Student: The target is a cupin fold metalloprotein of the WbuC family: MIKITDKLMNTLSSKAKTSVRKRCNYNFHNSNSDCIQRFLNVAEPDTYVRSHKHENPDKIEIFLILKGRVLVIEFDDDGKITDHIILDSEKGNNGVEISPKTWHSFIVLKEGSVLYEIKEGPYIMETDKIFAEWAPEEGTKEAQKFNEKILSNLKIHLS

The starting design is a 63-residue minibinder: QIPYFEAMSDDQLEELARMLMDYLRRRQNGEPQDDEEAIPLFGGMSNEQLRQLLQAIFRYQDQ

Computed backbone of the complex, before any changes:
């Protein structure tokens, strides 16, 4: 049995805070070939996840909130927001399932946020994600402005 | 390309990513380019090559 505890999550949050990307994964699967990829995505408000979809191979993806607050967003092909939810286990918004071929991202709203992710495997780096051309590359100035614009459009504040 | 990252520790990959982001930021801002002593290899690479290297590091970290 592999236990998900506050001690584990706090250790991972400290690692995320010192990382360049302000996030880190903790994998429960044994290899990229596992048919069920399952991991903690531990992330801080400054992280940027480039909007992407899972297509060819098509993959269902599940986000469950274990700690903190995370905004999950879906987009159309033009980068317009089509749906969103703030995941917060204290508010009864516990998770989402993202259908294949759906443009999506998330924005972390609270320090020490932890998502439990489940995604179909195998993981193949070259085909796992299709990045949206309308979304800026990770590690650019434009990336932070992109997230700020989403939060402003949705009238959402960091906590 | 991935076998090269497998020979690096997590800390080494983090430091490489940090140095690469700082180098790209300096080029974007028109700041001095005479930091060849930090990572001389970067000076011989185009902005596109440097961005591709950064994205490869990030993809490696995602697995």

Where does it sit?

Tutor: The structures and binding outcomes here are all computed, not measured. Binder helix 1 lies against the target loop bearing S19 and V20. Helix 3 and the tail meet target R21, Y123, M125, E137 and E138.

Student: Call the best design so far the parent sequence. Would the A17→Y/M21→L/N29→W/D62→T variant be a stronger or weaker candidate?

Tutor: Far weaker, it seems, with no reliable complex predicted. In the parent, binder A17 and M21 lie by target V20, N29 hydrogen-bonds to target K141, and D62 pairs with target R21. Added bulk or the lost charge could be responsible.

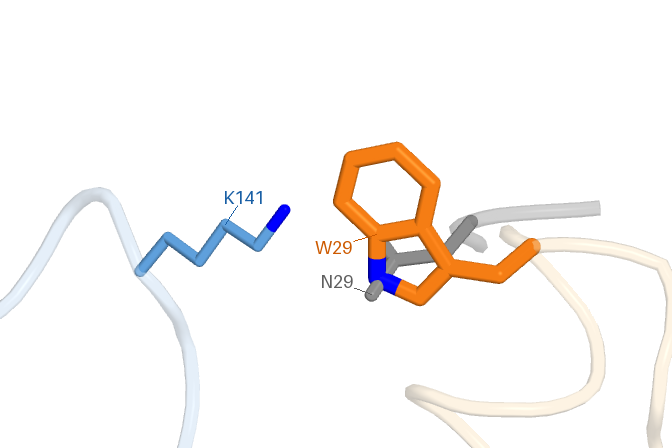
N29→W near target K141, overlaid on the parent's pose, with the old side chain gray, the new orange and target residues blue. These views use one predicted model apiece and draw its polar contacts as dashes; the text follows the consensus of the predictions, so the two can differ.

Student: Is binding better after I2→V/E14→M/R18→K/Q61→N, or not?

Tutor: It's predicted to be far worse, with no clear placement. Binder E14 normally hydrogen-bonds to the backbone of target V20, while binder R18 rests against that valine. Methionine's side chain cannot replace the bond, one possible cause.

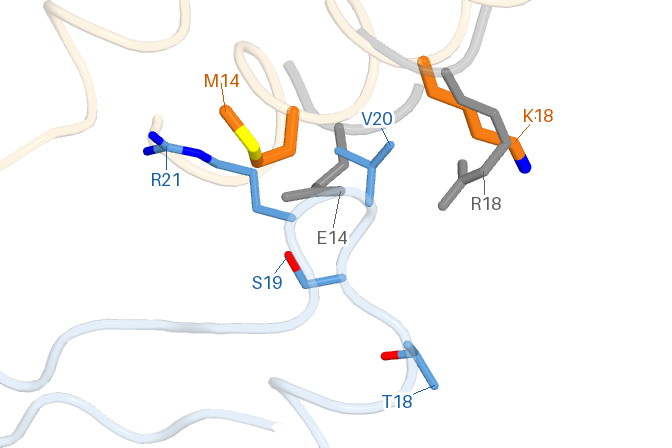
E14→M and R18→K beside target T18, S19, V20 and R21.

Student: I need a binder at least as good as the parent. Does E14→D/Y60→Q clear that bar?

Tutor: Yes, and is predicted to surpass it, becoming the parent sequence. The shorter D14 keeps the backbone bond and now nestles against target V20 as well as S19. Binder Q60 rests on target M125, which tyrosine only grazed. Salt bridges also appear from binder D11 to target K15 and binder D62 to target R23, though binder M21 and Q63 give up some contact. Either swap could supply the gain.

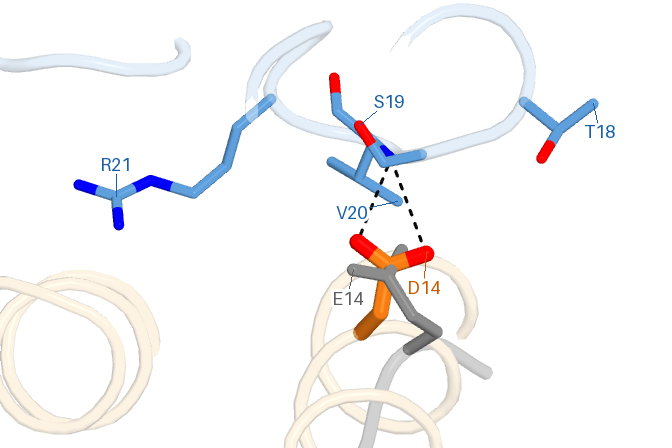
E14→D beside target T18, S19, V20 and R21.

Student: Would D11→E/D35→N be stronger or weaker?

Tutor: Neither; it is modelled as about equivalent, so the parent stays. E11 keeps the salt bridge to target K15, suggesting that charge matters more than length here. Binder position 35 makes no lasting contact either way.

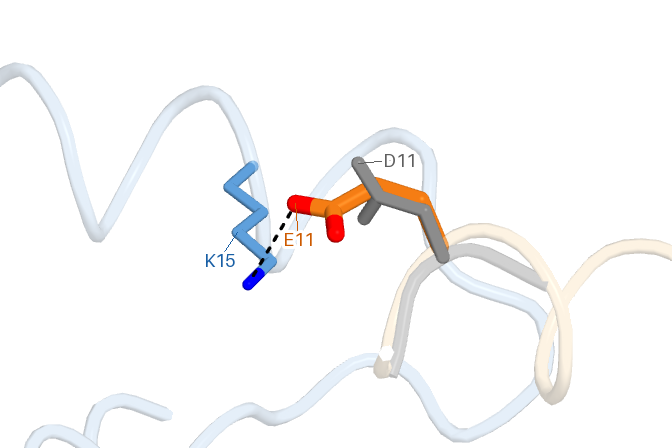
D11→E beside target K15.

Student: Does D10→L/D11→F improve binding?

Tutor: No, the prediction is worse. Both aspartates pair with target K15, whereas neither hydrophobic replacement holds on to the target. Binder D62 also loses its bridge to target R23. The lysine appears to prefer acidic partners.

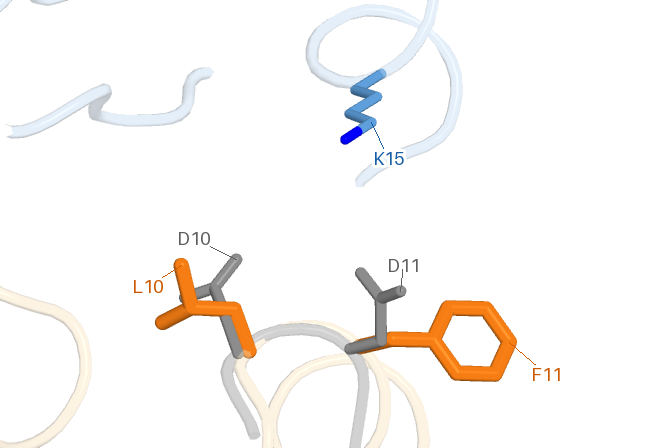
D10→L and D11→F with target K15.

Student: Does Q55→N/Q61→L at least match the parent?

Tutor: No, it is predicted to fall short. Binder Q55 lies against target E137 and bonds to the backbone of target E138; the shorter N55 bonds to E137 instead. L61 only brushes target R21, where glutamine packed. Binder R51 picks up both glutamates, apparently too little compensation when binder D10, F58 and D62 also lose contacts.

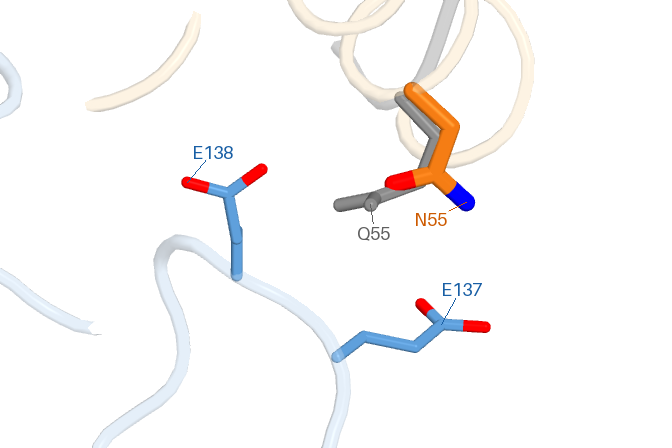
Q55→N beside target E137 and E138.

Student: Is F5→L/S9→N/D35→N/P40→R a stronger or weaker candidate?

Tutor: Stronger, by prediction, and it becomes the parent sequence. Binder positions 5, 9 and 35 are in loops, and 40 is in helix 2. None steadily touches the target before or after, so their contacts don't explain the gain.

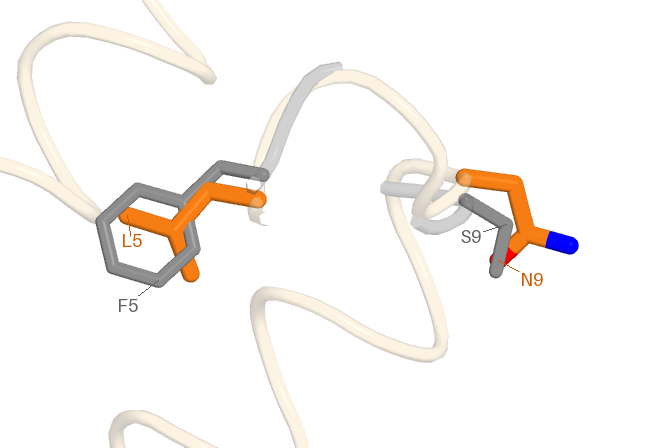
F5→L and S9→N, with no target residue close enough to draw.

Student: Is binding better after F58→Y/R59→Q?

Tutor: No, it's expected to be worse. Y58 keeps phenylalanine's contacts with target V20, R21 and E138. Q59 still touches target M125, but loses arginine's bond to that backbone and its packing on target F131. That suggests arginine's reach matters, though the added tyrosine hydroxyl may also cost something.

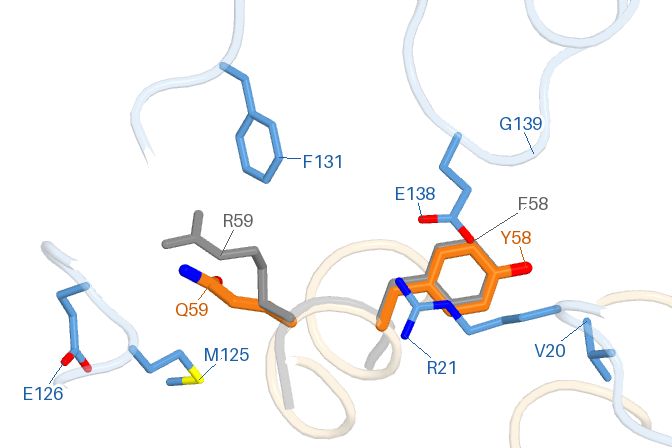
F58→Y and R59→Q among target V20, R21, M125, F131 and E138.

Student: Is D10→H/Q55→N as good as the parent?

Tutor: No, it falls short in the prediction. H10 touches target K15 without aspartate's salt bridge. N55 hardly reaches target E137 and loses the backbone bond to target E138. Lost charge and lost length may both contribute.

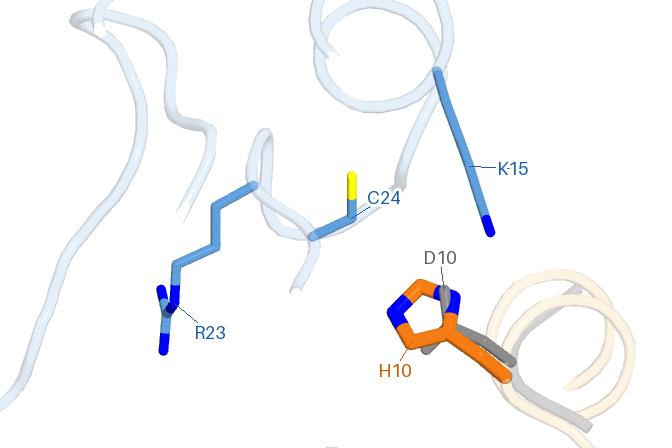
D10→H near target K15, R23 and C24.

Student: Would D14→S/F58→R bind more strongly or more weakly?

Tutor: Far more weakly is the prediction, with no dependable bound arrangement. The parent's D14 and F58 both press on target V20. Serine may be too short for the backbone bond, and arginine would bring positive charge beside target R21.

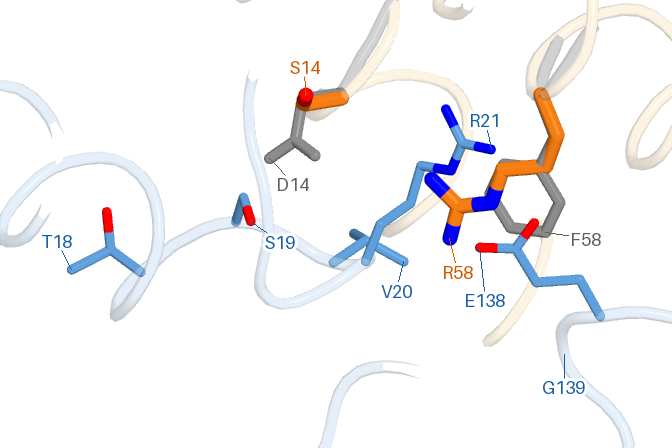
F58→R and D14→S overlaid on the parent's pose, near target S19, V20, R21 and E138.

Student: Does F58→L/R59→Q/Q61→I/Q63→M help binding, or not?

Tutor: It's computed to be much worse. L58 loses target V20 and the backbone bond to target R21, while Q59 only grazes target M125. The parent's Q63 hydrogen-bonds to target N27, H29 and Q37; methionine instead lies on target Y123 and M125. I61 gains packing on target R21, but greasy contacts seem a poor trade for that polar network.

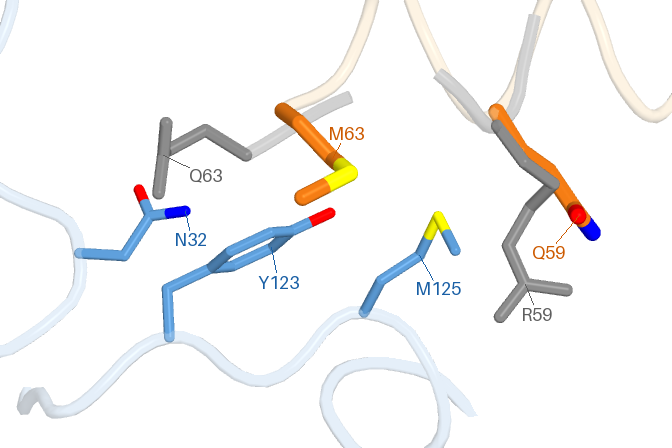
Q63→M and R59→Q near target N32, Y123 and M125, with the old binder overlaid on the new pose.

Student: Does F58→Y/D62→Q clear the parent's bar?

Tutor: No, it is predicted to fall far short, and its placement is uncertain. Binder D62 bridges to target R21 and R23, which neutral glutamine cannot do. That is a plausible cause, although Y58 may share the blame.

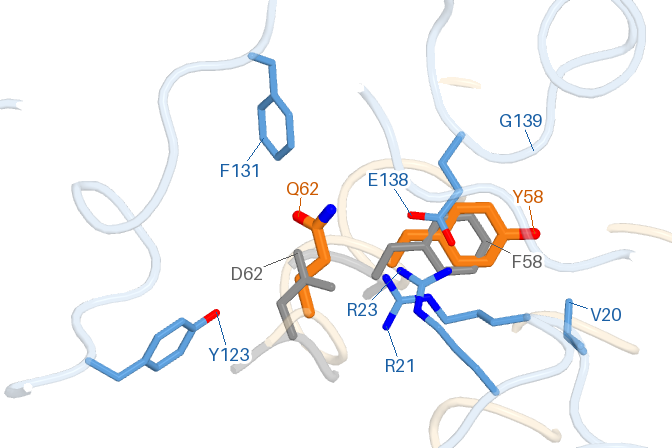
D62→Q and F58→Y among target V20, R21, R23, Y123 and E138.

Student: Stronger or weaker with R18→M/F58→L/Q60→A/Q63→K?

Tutor: Much weaker, it seems; no convincing complex is predicted. Methionine cannot make binder R18's bond to the target T18 backbone, leucine removes the aromatic ring, and lysine may fit binder Q63's polar site poorly. The parent's Q60 only skims target M125.

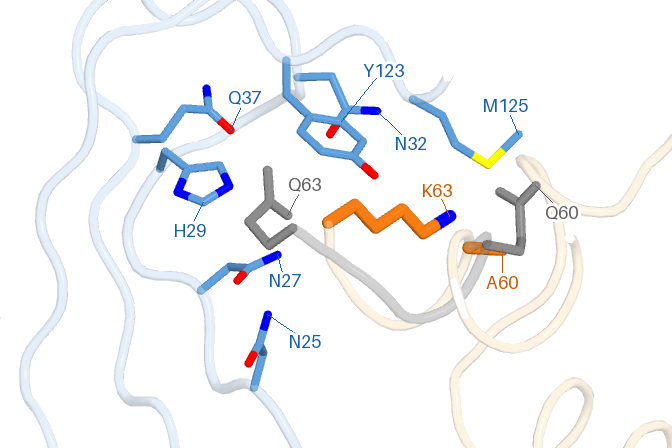
Q63→K and Q60→A near target N27, H29, Q37 and M125.

Student: Is binding better after M21→F/Q60→D/Q61→F/Q63→T?

Tutor: No, far worse by prediction, without a trustworthy pose. Binder M21, Q60 and Q61 make only glancing contact in the parent. Threonine may be too short for binder Q63's bonds, or the new rings may crowd the interface.

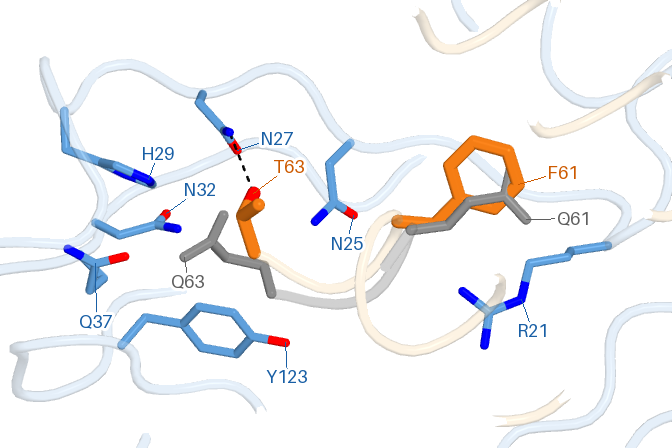
Q63→T and Q61→F near target R21, N25, N27, H29 and Q37.

Student: Does D11→N/Q61→H hold up against the parent?

Tutor: No, it is expected to fall short. H61 gains packing on target R21 and a backbone bond to target N25. But neutral N11 lets go of target K15, and binder D62 loses its bridge to target R23, probably outweighing those gains.

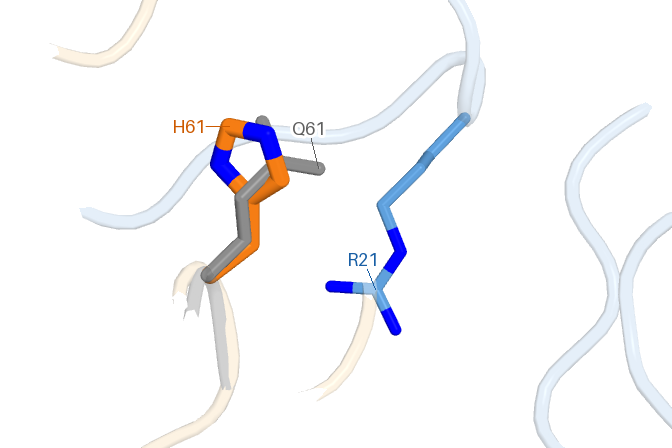
Q61→H beside target R21.

Student: Would Q55→H/R59→E/D62→L/Q63→I be stronger or weaker?

Tutor: Far weaker in the prediction, with no settled position. The swaps reverse the charge beside target M125, remove the acid facing target R21 and R23, and replace both hydrogen-bonding glutamines. Their effects can't be separated.

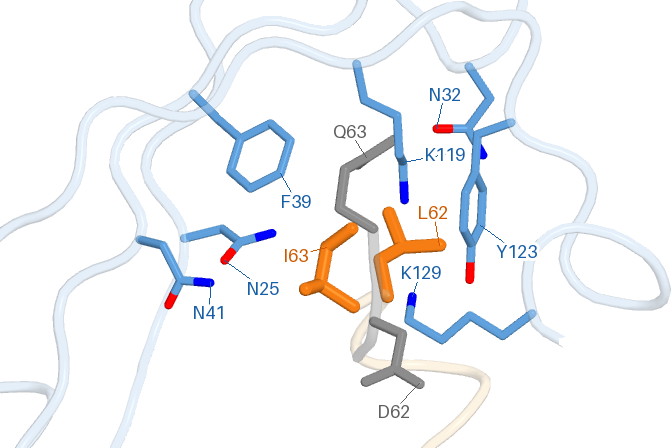
Q63→I and D62→L near target F39, K119, Y123 and K129.

Student: Is binding better with D14→N/D22→E, or not?

Tutor: It's predicted to be far worse, with no reliable fit. Binder D22 has no lasting target contact, so suspicion falls on D14. Asparagine is similar in size but may accept the target V20 backbone bond less well. Neither swap is tested alone.

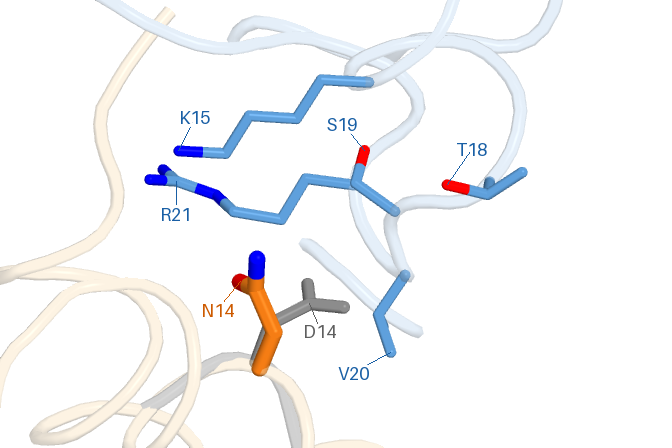
D14→N overlaid on the parent's pose, near target K15, T18, S19, V20 and R21.

Student: Which design comes out best overall?

Tutor: The one carrying F5→L/S9→N/E14→D/D35→N/P40→R/Y60→Q, predicted to be far better than the start, with a confidently modelled interface: QIPYLEAMNDDQLDELARMLMDYLRRRQNGEPQDNEEAIRLFGGMSNEQLRQLLQAIFRQQDQ

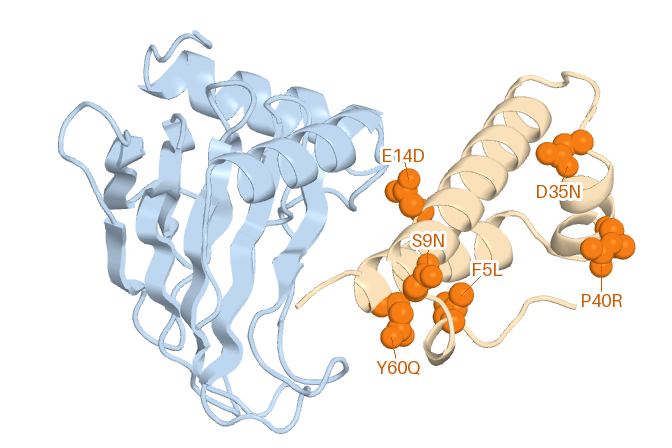
The final complex, with the target pale blue, the binder pale orange and side chains that differ from the start as orange spheres.

Student: So what does this target want from a binder?

Tutor: On helix 1, the predictions favor acids at 10 and 11 for target K15, aspartate at 14 for the target V20 backbone, and A17 and R18 against that valine. On helix 3, they favor Q55 reaching target E138, F58 against target V20 and R21, and R59 spanning target M125 and F131. In the tail, they favor D62 for target R21 and R23, and Q63 for the polar site around target N27, H29 and Q37.

Because the swaps come in groups, these individual preferences are inferences. Taken together, the predictions argue against neutralizing those acids, shortening binder Q55 or R59, replacing F58, or trading the tail's polar side chains for hydrophobic ones.